Mutating a minibinder against a Lactobacillus kinase domain protein

The surface this binder covers runs from a beta sheet, along its exposed edge, to neighboring loops and part of a helix, mixing aromatic and aliphatic patches with acidic side chains. It belongs to a protein kinase domain-containing protein from Lactobacillus.

Target sequence: MNREGYSFIPKYINAFWVNNSLFLEESYIPGKTLDEIIRNDLKERKQVMSNFKNILLIIHKLHKFDDYIIHDISPANIIFYNKRFYLIDFESFSKSEVKVSTLYGTRGFFDNDYDMNDQTIDYFALARVYYFLRNAKEYRQLSEKRQSFQLTDSEIQKNLWFKKCMNHSYKNDEDWLVDYEKYVGIKQ

Starting binder, 68 residues: MRTRVVPLDPERAARSGMDPAEVARLAARLAAAPVDEEPPPAEELVEYVPERGYQLVRVRGRVVRVPL

Predicted starting complex, target first:
Amino acid sequence: MNREGYSFIPKYINAFWVNNSLFLEESYIPGKTLDEIIRNDLKERKQVMSNFKNILLIIHKLHKFDDYIIHDISPANIIFYNKRFYLIDFESFSKSEVKVSTLYGTRGFFDNDYDMNDQTIDYFALARVYYFLRNAKEYRQLSEKRQSFQLTDSEIQKNLWFKKCMNHSYKNDEDWLVDYEKYVGIKQ
Amino acid sequence: MRTRVVPLDPERAARSGMDPAEVARLAARLAAAPVDEEPPPAEELVEYVPERGYQLVRVRGRVVRVPL
Repeated sequence: MNREGYSFIPKYINAFWVNNSLFLEESYIPGKTLDEIIRNDLKERKQVMSNFKNILLIIHKLHKFDDYIIHDISPANIIFYNKRFYLIDFESFSKSEVKVSTLYGTRGFFDNDYDMNDQTIDYFALARVYYFLRNAKEYRQLSEKRQSFQLTDSEIQKNLWFKKCMNHSYKNDEDWLVDYEKYVGIKQ
Repeated sequence: MRTRVVPLDPERAARSGMDPAEVARLAARLAAAPVDEEPPPAEELVEYVPERGYQLVRVRGRVVRVPL
């Protein structure tokens, strides 16, 4: 009997060929991607922000699963439904020992100046999701402009958790999670 | 139960050193992985009051004041 998997992963149903294309059939997750939420829904964006720690915990579980790098964390790959997050789209998962000839990611969530294949790629990408949830105008401008872009929110850029994510400075998930609680999280 | 059917892109999979069949197996492995803990309860922002230096957050059913 199959055990239930991670609650943040759609249920697997089947994989099948149609001509030369392989298709994955999985459970449908009702709800909106973070891309849709950042662009269109101020109220739900605030709910995403208040639950944001749970994305870090999902990433931590996936990092422990088999030492994977998720690689393409972006607003389009995360669904928010019923105050819970779901991760979709698994094609970009890689392991550090796999030689990746060209770093891959979504524009705005991918560091063109970082050429190592390690889990700090995921810290960088999630920090950009954090940034654009709080700077939705800049996110909309990102997709409308093909030129280089600049982050303008100096308060976020001073945040130590954010800075260490941007600089690939964390060596493990534990330090990354501790700093999130210390510099971003809610203290009682 | 509603489902969705997603094409697996060979070019995207290859960037990670996989083919589509390997991606499908990964999806199956992730969905079947043993549940080792539940996600923590969501913390809910009730009110953001930066002009007074705090926010109100609901944690486990209680509203607490958290300094910014």

All structures and binding outcomes here are computed, not measured.

At the start, the binder's first strand pairs with the target's sheet, with R4 and V6 making backbone hydrogen bonds to target E26 and L24. R12, on the binder's first helix, forms salt bridges with target D72, D89 and E91. The second helix lays L26, A27 and L30 across a patch that includes target F65, F90 and F93.

Each trial mutates the reference, meaning the best design so far. Target residues are always marked as such, and all others are the binder's.

Trial 1. Does predicted binding go up, go down or stay flat after S16->G + A31->L?

Result: Up. In the first helix, S16 hydrogen bonds to the backbone of target E91 and S92, whereas glycine only grazes that loop. In the second helix, leucine keeps alanine's contacts with target K11 and Y12 and also reaches target I9. Either less crowding at the loop or more nonpolar burial could explain the gain. Both mutations enter the reference.

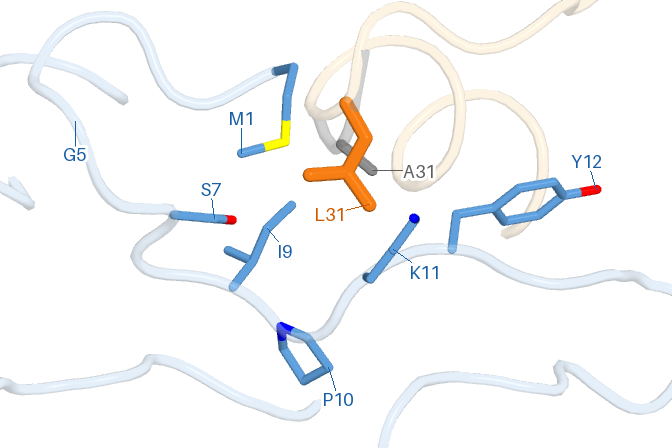
A31->L, with the old side chain in gray, the new one in orange, and target residues including I9, K11 and Y12 in blue. Each close-up shows one of several predicted models, with close polar atoms joined by dashes; the discussion ignores those that don't recur across predictions.

Trial 2. Does A32->M + R62->Y reduce the binder's predicted affinity?

Result: Yes, it does. The loop methionine finds target M1, where alanine has no lasting partner. On the fourth strand, tyrosine replaces the salt bridge from R62 to target E25 with a hydrogen bond and packing, and T3 loses its hold on the same glutamate. Giving up the charge pair may outweigh the new contacts, though neither mutation is tested alone.

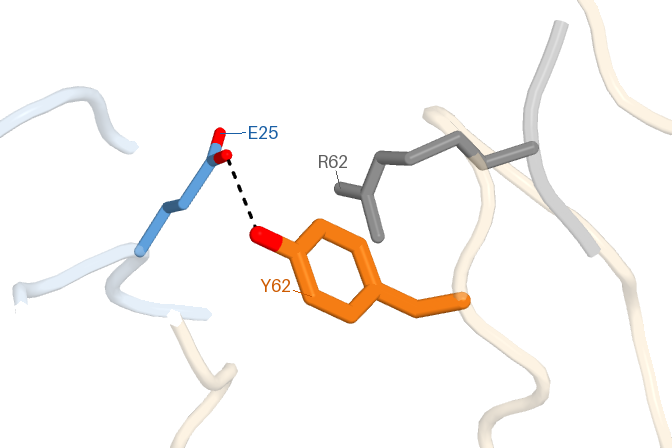
R62->Y beside target E25, with the old binder laid onto the new pose.

Trial 3. Is the design predicted to be a worse binder than the reference after R62->S + V66->W?

Result: Yes, far worse. In the reference, these fourth-strand residues meet the target's sheet, R62 pairing with target E25 and V66 resting on target F16 and F23. The variant cannot be placed reliably, so its contacts are unknown. Serine cannot supply the charge, and tryptophan may be too bulky for valine's place.

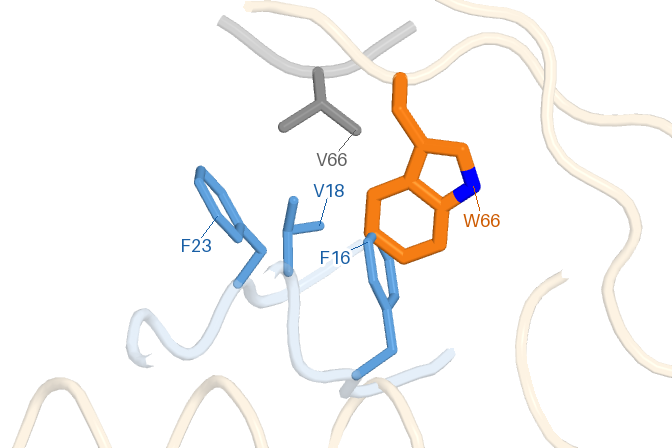
V66->W near target F16, V18 and F23, with the variant laid onto the earlier design's pose.

Trial 4. What happens to modelled affinity when V6->A + A28->I is introduced?

Result: It falls. Position 6 keeps its backbone bond to target L24 and position 28 still touches target Y12, so the local contacts do not explain the decline. Farther away, R15 loses its hydrogen bond to target S92. General chemistry offers a possibility: valine suits a strand better than alanine does, and alanine suits a helix better than isoleucine does.

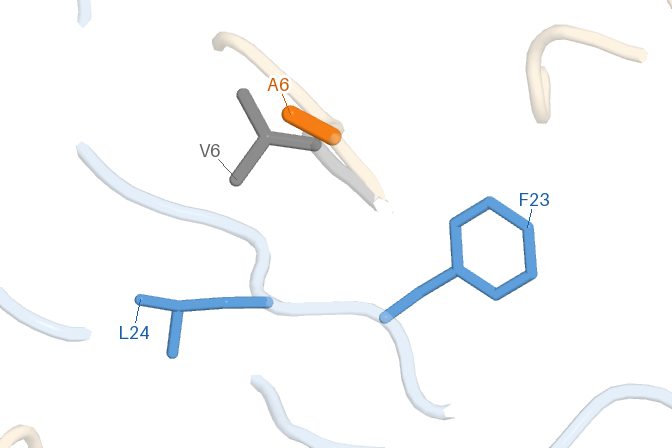
V6->A beside target F23 and L24.

Trial 5. Is the G16->S + A42->V variant expected to bind less well than the reference?

Result: Yes, less well. Serine adds hydrogen bonds to target Y104 and the backbone of target E91, S92 and F93, while R15 loses its bond to target S92. The loop valine keeps the backbone bond to target W17 and adds contact with target F16. A richer set of contacts evidently need not improve the prediction.

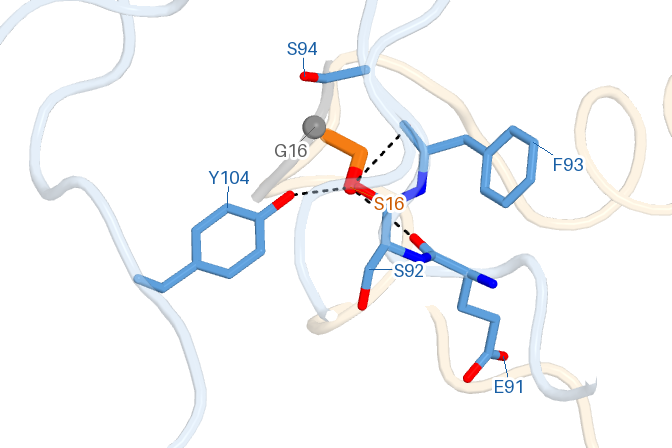
G16->S among target E91, S92, F93, S94 and Y104.

Trial 6. Is G16->S alone harmful or helpful to the modelled complex?

Result: Very harmful. Glycine lies lightly against the loop around target S92, but the serine variant has no dependable bound structure to inspect. This isolates position 16 and suggests that glycine contributes to the gain in trial 1, perhaps because even a small side chain disturbs the fit.

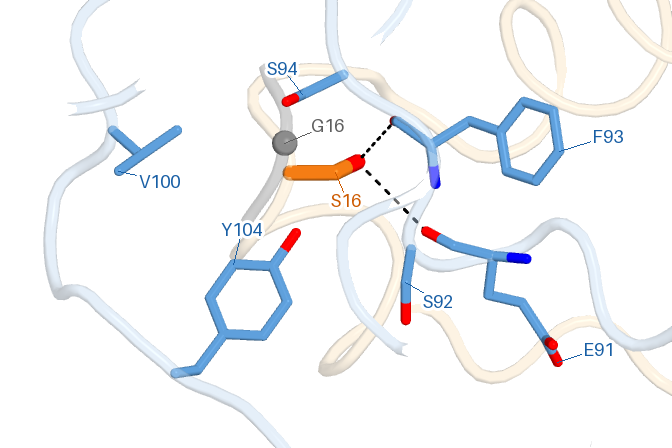
G16->S with target E91 through S94, V100 and Y104.

Trial 7. Up, down or flat: where does predicted binding go after A21->V?

Result: Up, by a large margin. Alanine on the second helix just brushes target L22, and valine extends that light contact to target W17. Elsewhere, L31 gains target P10 and V66 gains target V18. A larger nonpolar group plausibly covers the leucine and tryptophan better, although the contact changes look small for such a gain. V21 joins the reference.

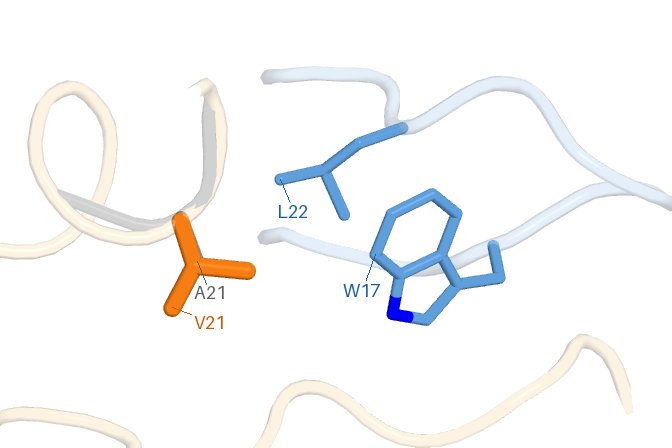
A21->V beside target W17 and L22.

Trial 8. Does G16->S + A24->V lower the computed affinity?

Result: Yes, it lowers it. Serine again bonds to the target's loop backbone. V24 presses against target Y12, A15 and L22, which alanine only skims, but its helix neighbors A27 and A28 lose target L24 and Y12, respectively. Serine could account for the decline by itself, leaving valine's effect unclear.

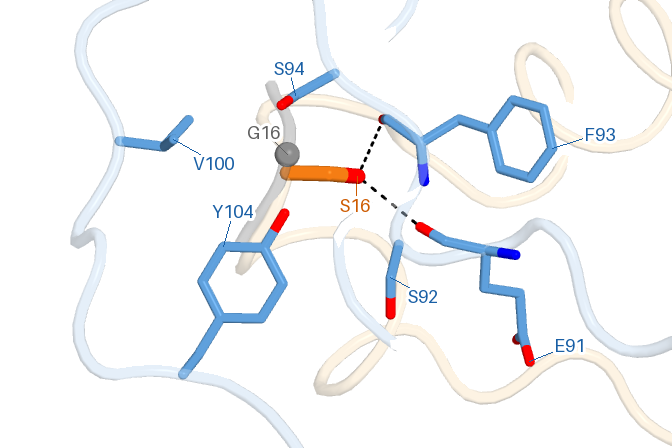
G16->S near target residues including E91, S92, F93 and S94.

Trial 9. Does V59->S + R60->M make a worse predicted binder than the reference?

Result: Yes, a much worse one. In the reference, V59 on the third strand lies against target F16, and R60 in the following loop hydrogen bonds to target N14. No trustworthy placement emerges for the variant. Both swaps seem mismatched, since serine offers an aromatic ring little nonpolar surface and methionine lacks arginine's side-chain hydrogen bond donors.

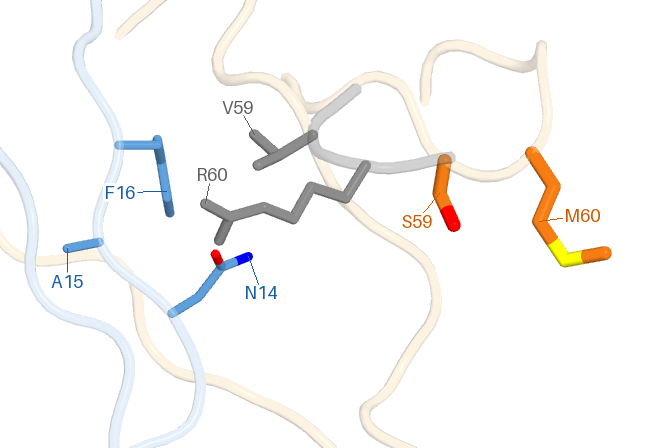
V59->S + R60->M near target N14, A15 and F16, with the variant laid onto the earlier design's pose.

Trial 10. How does predicted affinity respond to V5->K + P39->F?

Result: It falls sharply. On the first strand, V5 touches target F23 and E25, while lysine keeps only the glutamate contact and forms no salt bridge. The loop phenylalanine retains proline's contacts with target A15 and L22 but loses the backbone hydrogen bond to target W17. Lost packing against target F23, an altered loop, or both may be responsible.

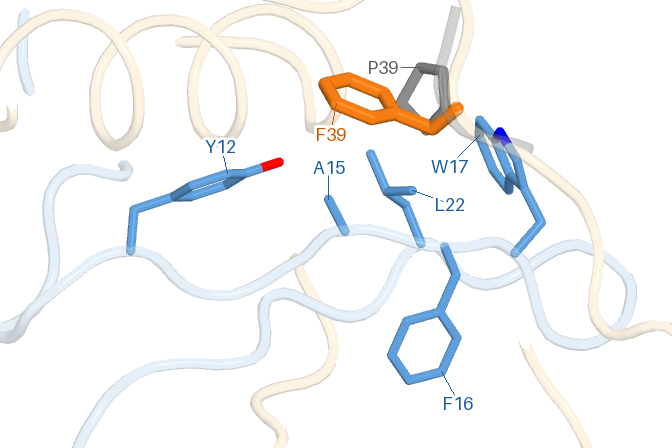
P39->F among target Y12, A15, F16, W17 and L22.

Trial 11. Is the R4->K + R15->K variant predicted to bind less well than the reference?

Result: No, about as well. K4 keeps the backbone bond to target E26 but loses the salt bridge, and K15 leans on target Y104 as arginine does. That salt bridge appears dispensable, at least while the positive charge remains. The reference keeps both arginines.

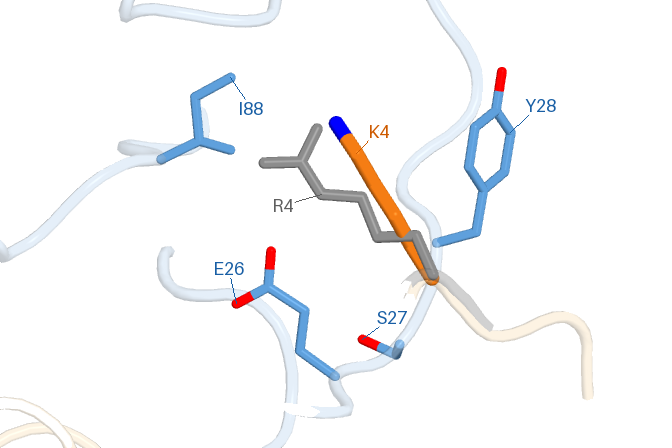
R4->K beside target E26, S27, Y28 and I88.

Trial 12. With V21 in place, does G16->S harm or help the computed complex?

Result: It harms it greatly. Where glycine makes only glancing contact, serine bonds to the backbone of target E91, S92 and F93 and sits against target S92 and S94. These contacts do not explain the loss. Burying the hydroxyl or adjusting the backbone may cost more than the bonds return, which would fit every trial at this position.

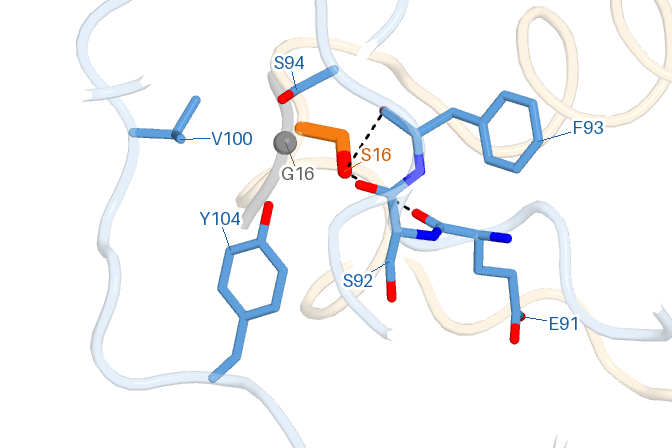
G16->S alongside target E91, S92, F93, S94, V100 and Y104.

Trial 13. Is modelled binding up, down or flat after R4->M + V66->M?

Result: Far down. M4 keeps the backbone bond to target E26 without the salt bridge, and M66 touches target F16, V18 and F23, as valine does. Elsewhere, R29 loses target Y68, and P39 loses target W17 and L22. Trial 11 sheds the same salt bridge without a clear penalty, so likelier causes are the missing charge at position 4 or the longer side chain at 66.

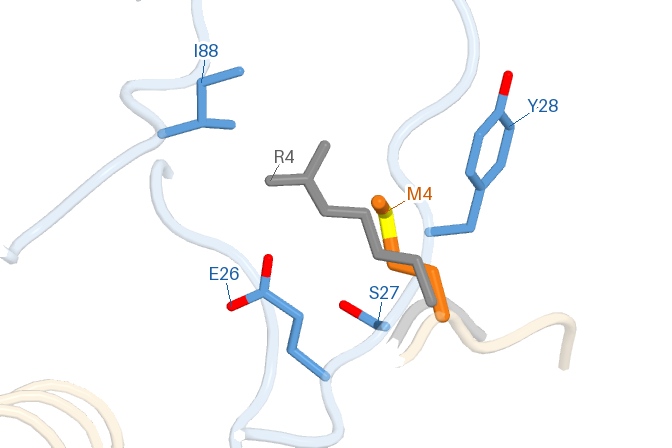
R4->M beside target E26, S27, Y28 and I88.

Trial 14. Does V21->A + L31->S reduce the expected affinity?

Result: Yes, steeply. Alanine gives up the light contact with target W17, undoing trial 7. S31 touches target Y12 and bonds to its backbone, but drops leucine's contacts with target I9, P10 and K11. The reversal at position 21 could be enough, so serine's share is uncertain.

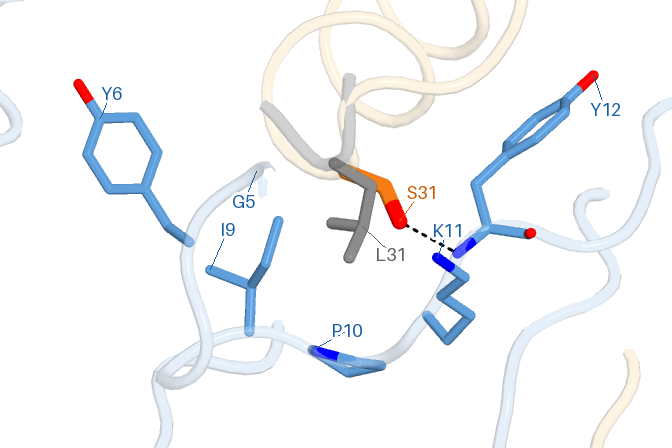
L31->S near target residues including I9, P10, K11 and Y12.

Trial 15. After L31->A + P41->E, is the binder predicted to be worse than the reference?

Result: No, it is predicted to bind better. Of leucine's partners, A31 keeps only target Y12, while the loop residue E41 settles against target W17, which proline scarcely reaches. L30 gains target L62 and V64 gains target E25, although P39 loses its backbone bond to target W17. Glutamate forms no salt bridge, so any benefit from it may come from packing or a more flexible loop. Neither mutation can be credited alone, and both are carried forward.

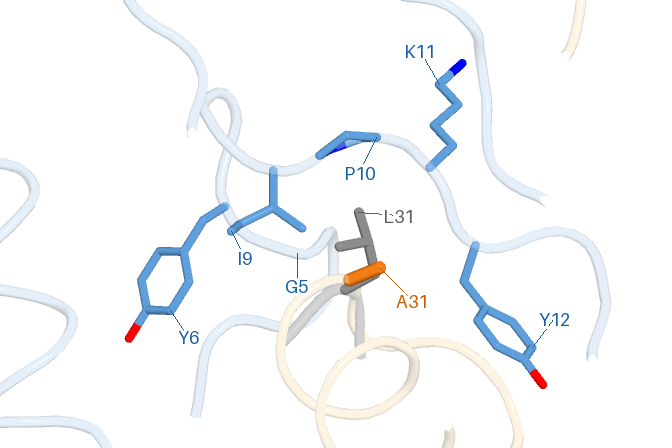
L31->A with target G5, Y6 and I9 through Y12.

Trial 16. What becomes of computed affinity with M18->K + P40->S?

Result: It drops a long way. Lysine trades methionine's packing against target F93 for hydrogen bonds to the backbone of target E91 and F93, while L8 and D9 lose target E91. In another loop, serine forfeits proline's contact with target F16 and its backbone bond to target W17. Both mutations remove nonpolar cover from an aromatic ring, and either could drive the loss.

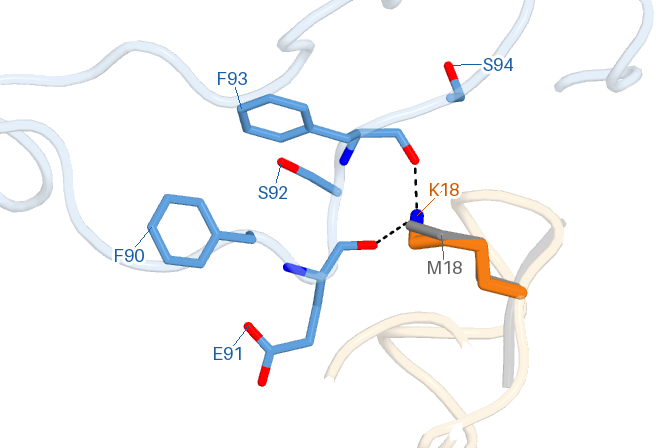
M18->K beside target F90, E91, S92, F93 and S94.

Trial 17. Is the R2->W + P39->L variant modelled as binding less well than the reference?

Result: No, roughly as well. Near the binder's N terminus, tryptophan loses arginine's backbone bond and close packing with target Y28. L39 preserves proline's contacts with target A15 and L22, while V21 gains target W17 and V66 gains target V18. The gains may offset the losses, and the reference stays unchanged.

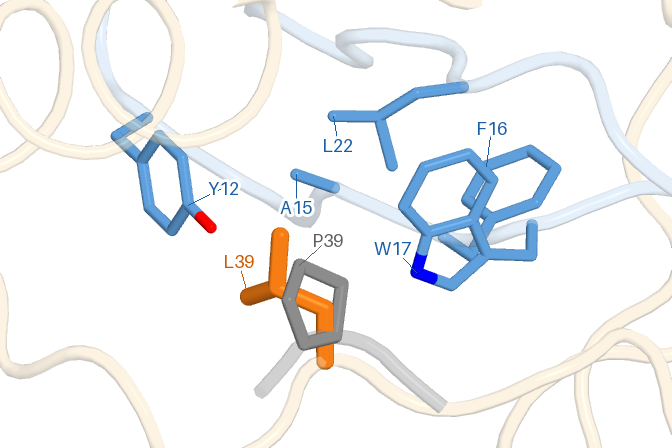
P39->L among target Y12, A15, F16, W17 and L22.

The best design overall comes from trial 15 and is predicted to bind far better than the start, with a confidently modelled interface. It carries S16->G + A21->V + P41->E, position 31 having returned to alanine.

Final binder: MRTRVVPLDPERAARGGMDPVEVARLAARLAAAPVDEEPPEAEELVEYVPERGYQLVRVRGRVVRVPL

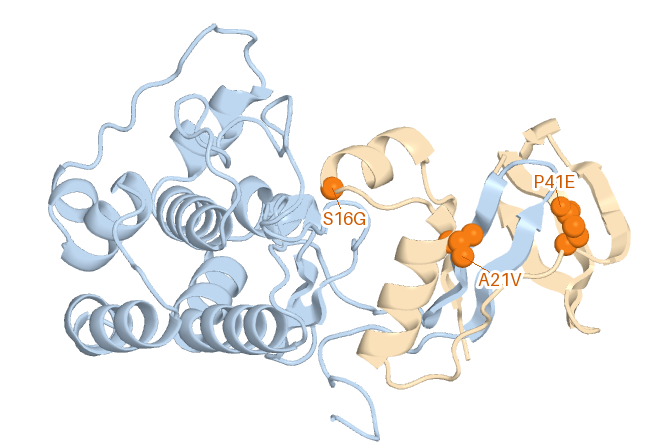
The whole final complex, with the target in pale blue, the binder in pale orange and side chains that differ from the start as orange spheres.

For this target, the predictions most clearly favor glycine at binder position 16, beside the loop around target S92, and valine at 21, beside target W17 and L22. These sit within a framework inherited from the start: the first strand pairs with the target's sheet, R12 meets the acidic cluster, and L26, A27 and L30 cover the aromatic patch.

Paired mutations give more tentative guidance. The predictions favor compact nonpolar side chains at 5, 40, 59 and 66 over target F16 and F23, methionine at 18 against target F93, and positive charges at 4 and 62 near target E26 and E25. Alanine suffices at 31 alongside glutamate at 41, and positions 2, 15 and 39 tolerate some change. The changes to avoid are serine at 16, bulkier residues at 66, and polar replacements for side chains that cover the target's aromatic rings, even when they bring new hydrogen bonds.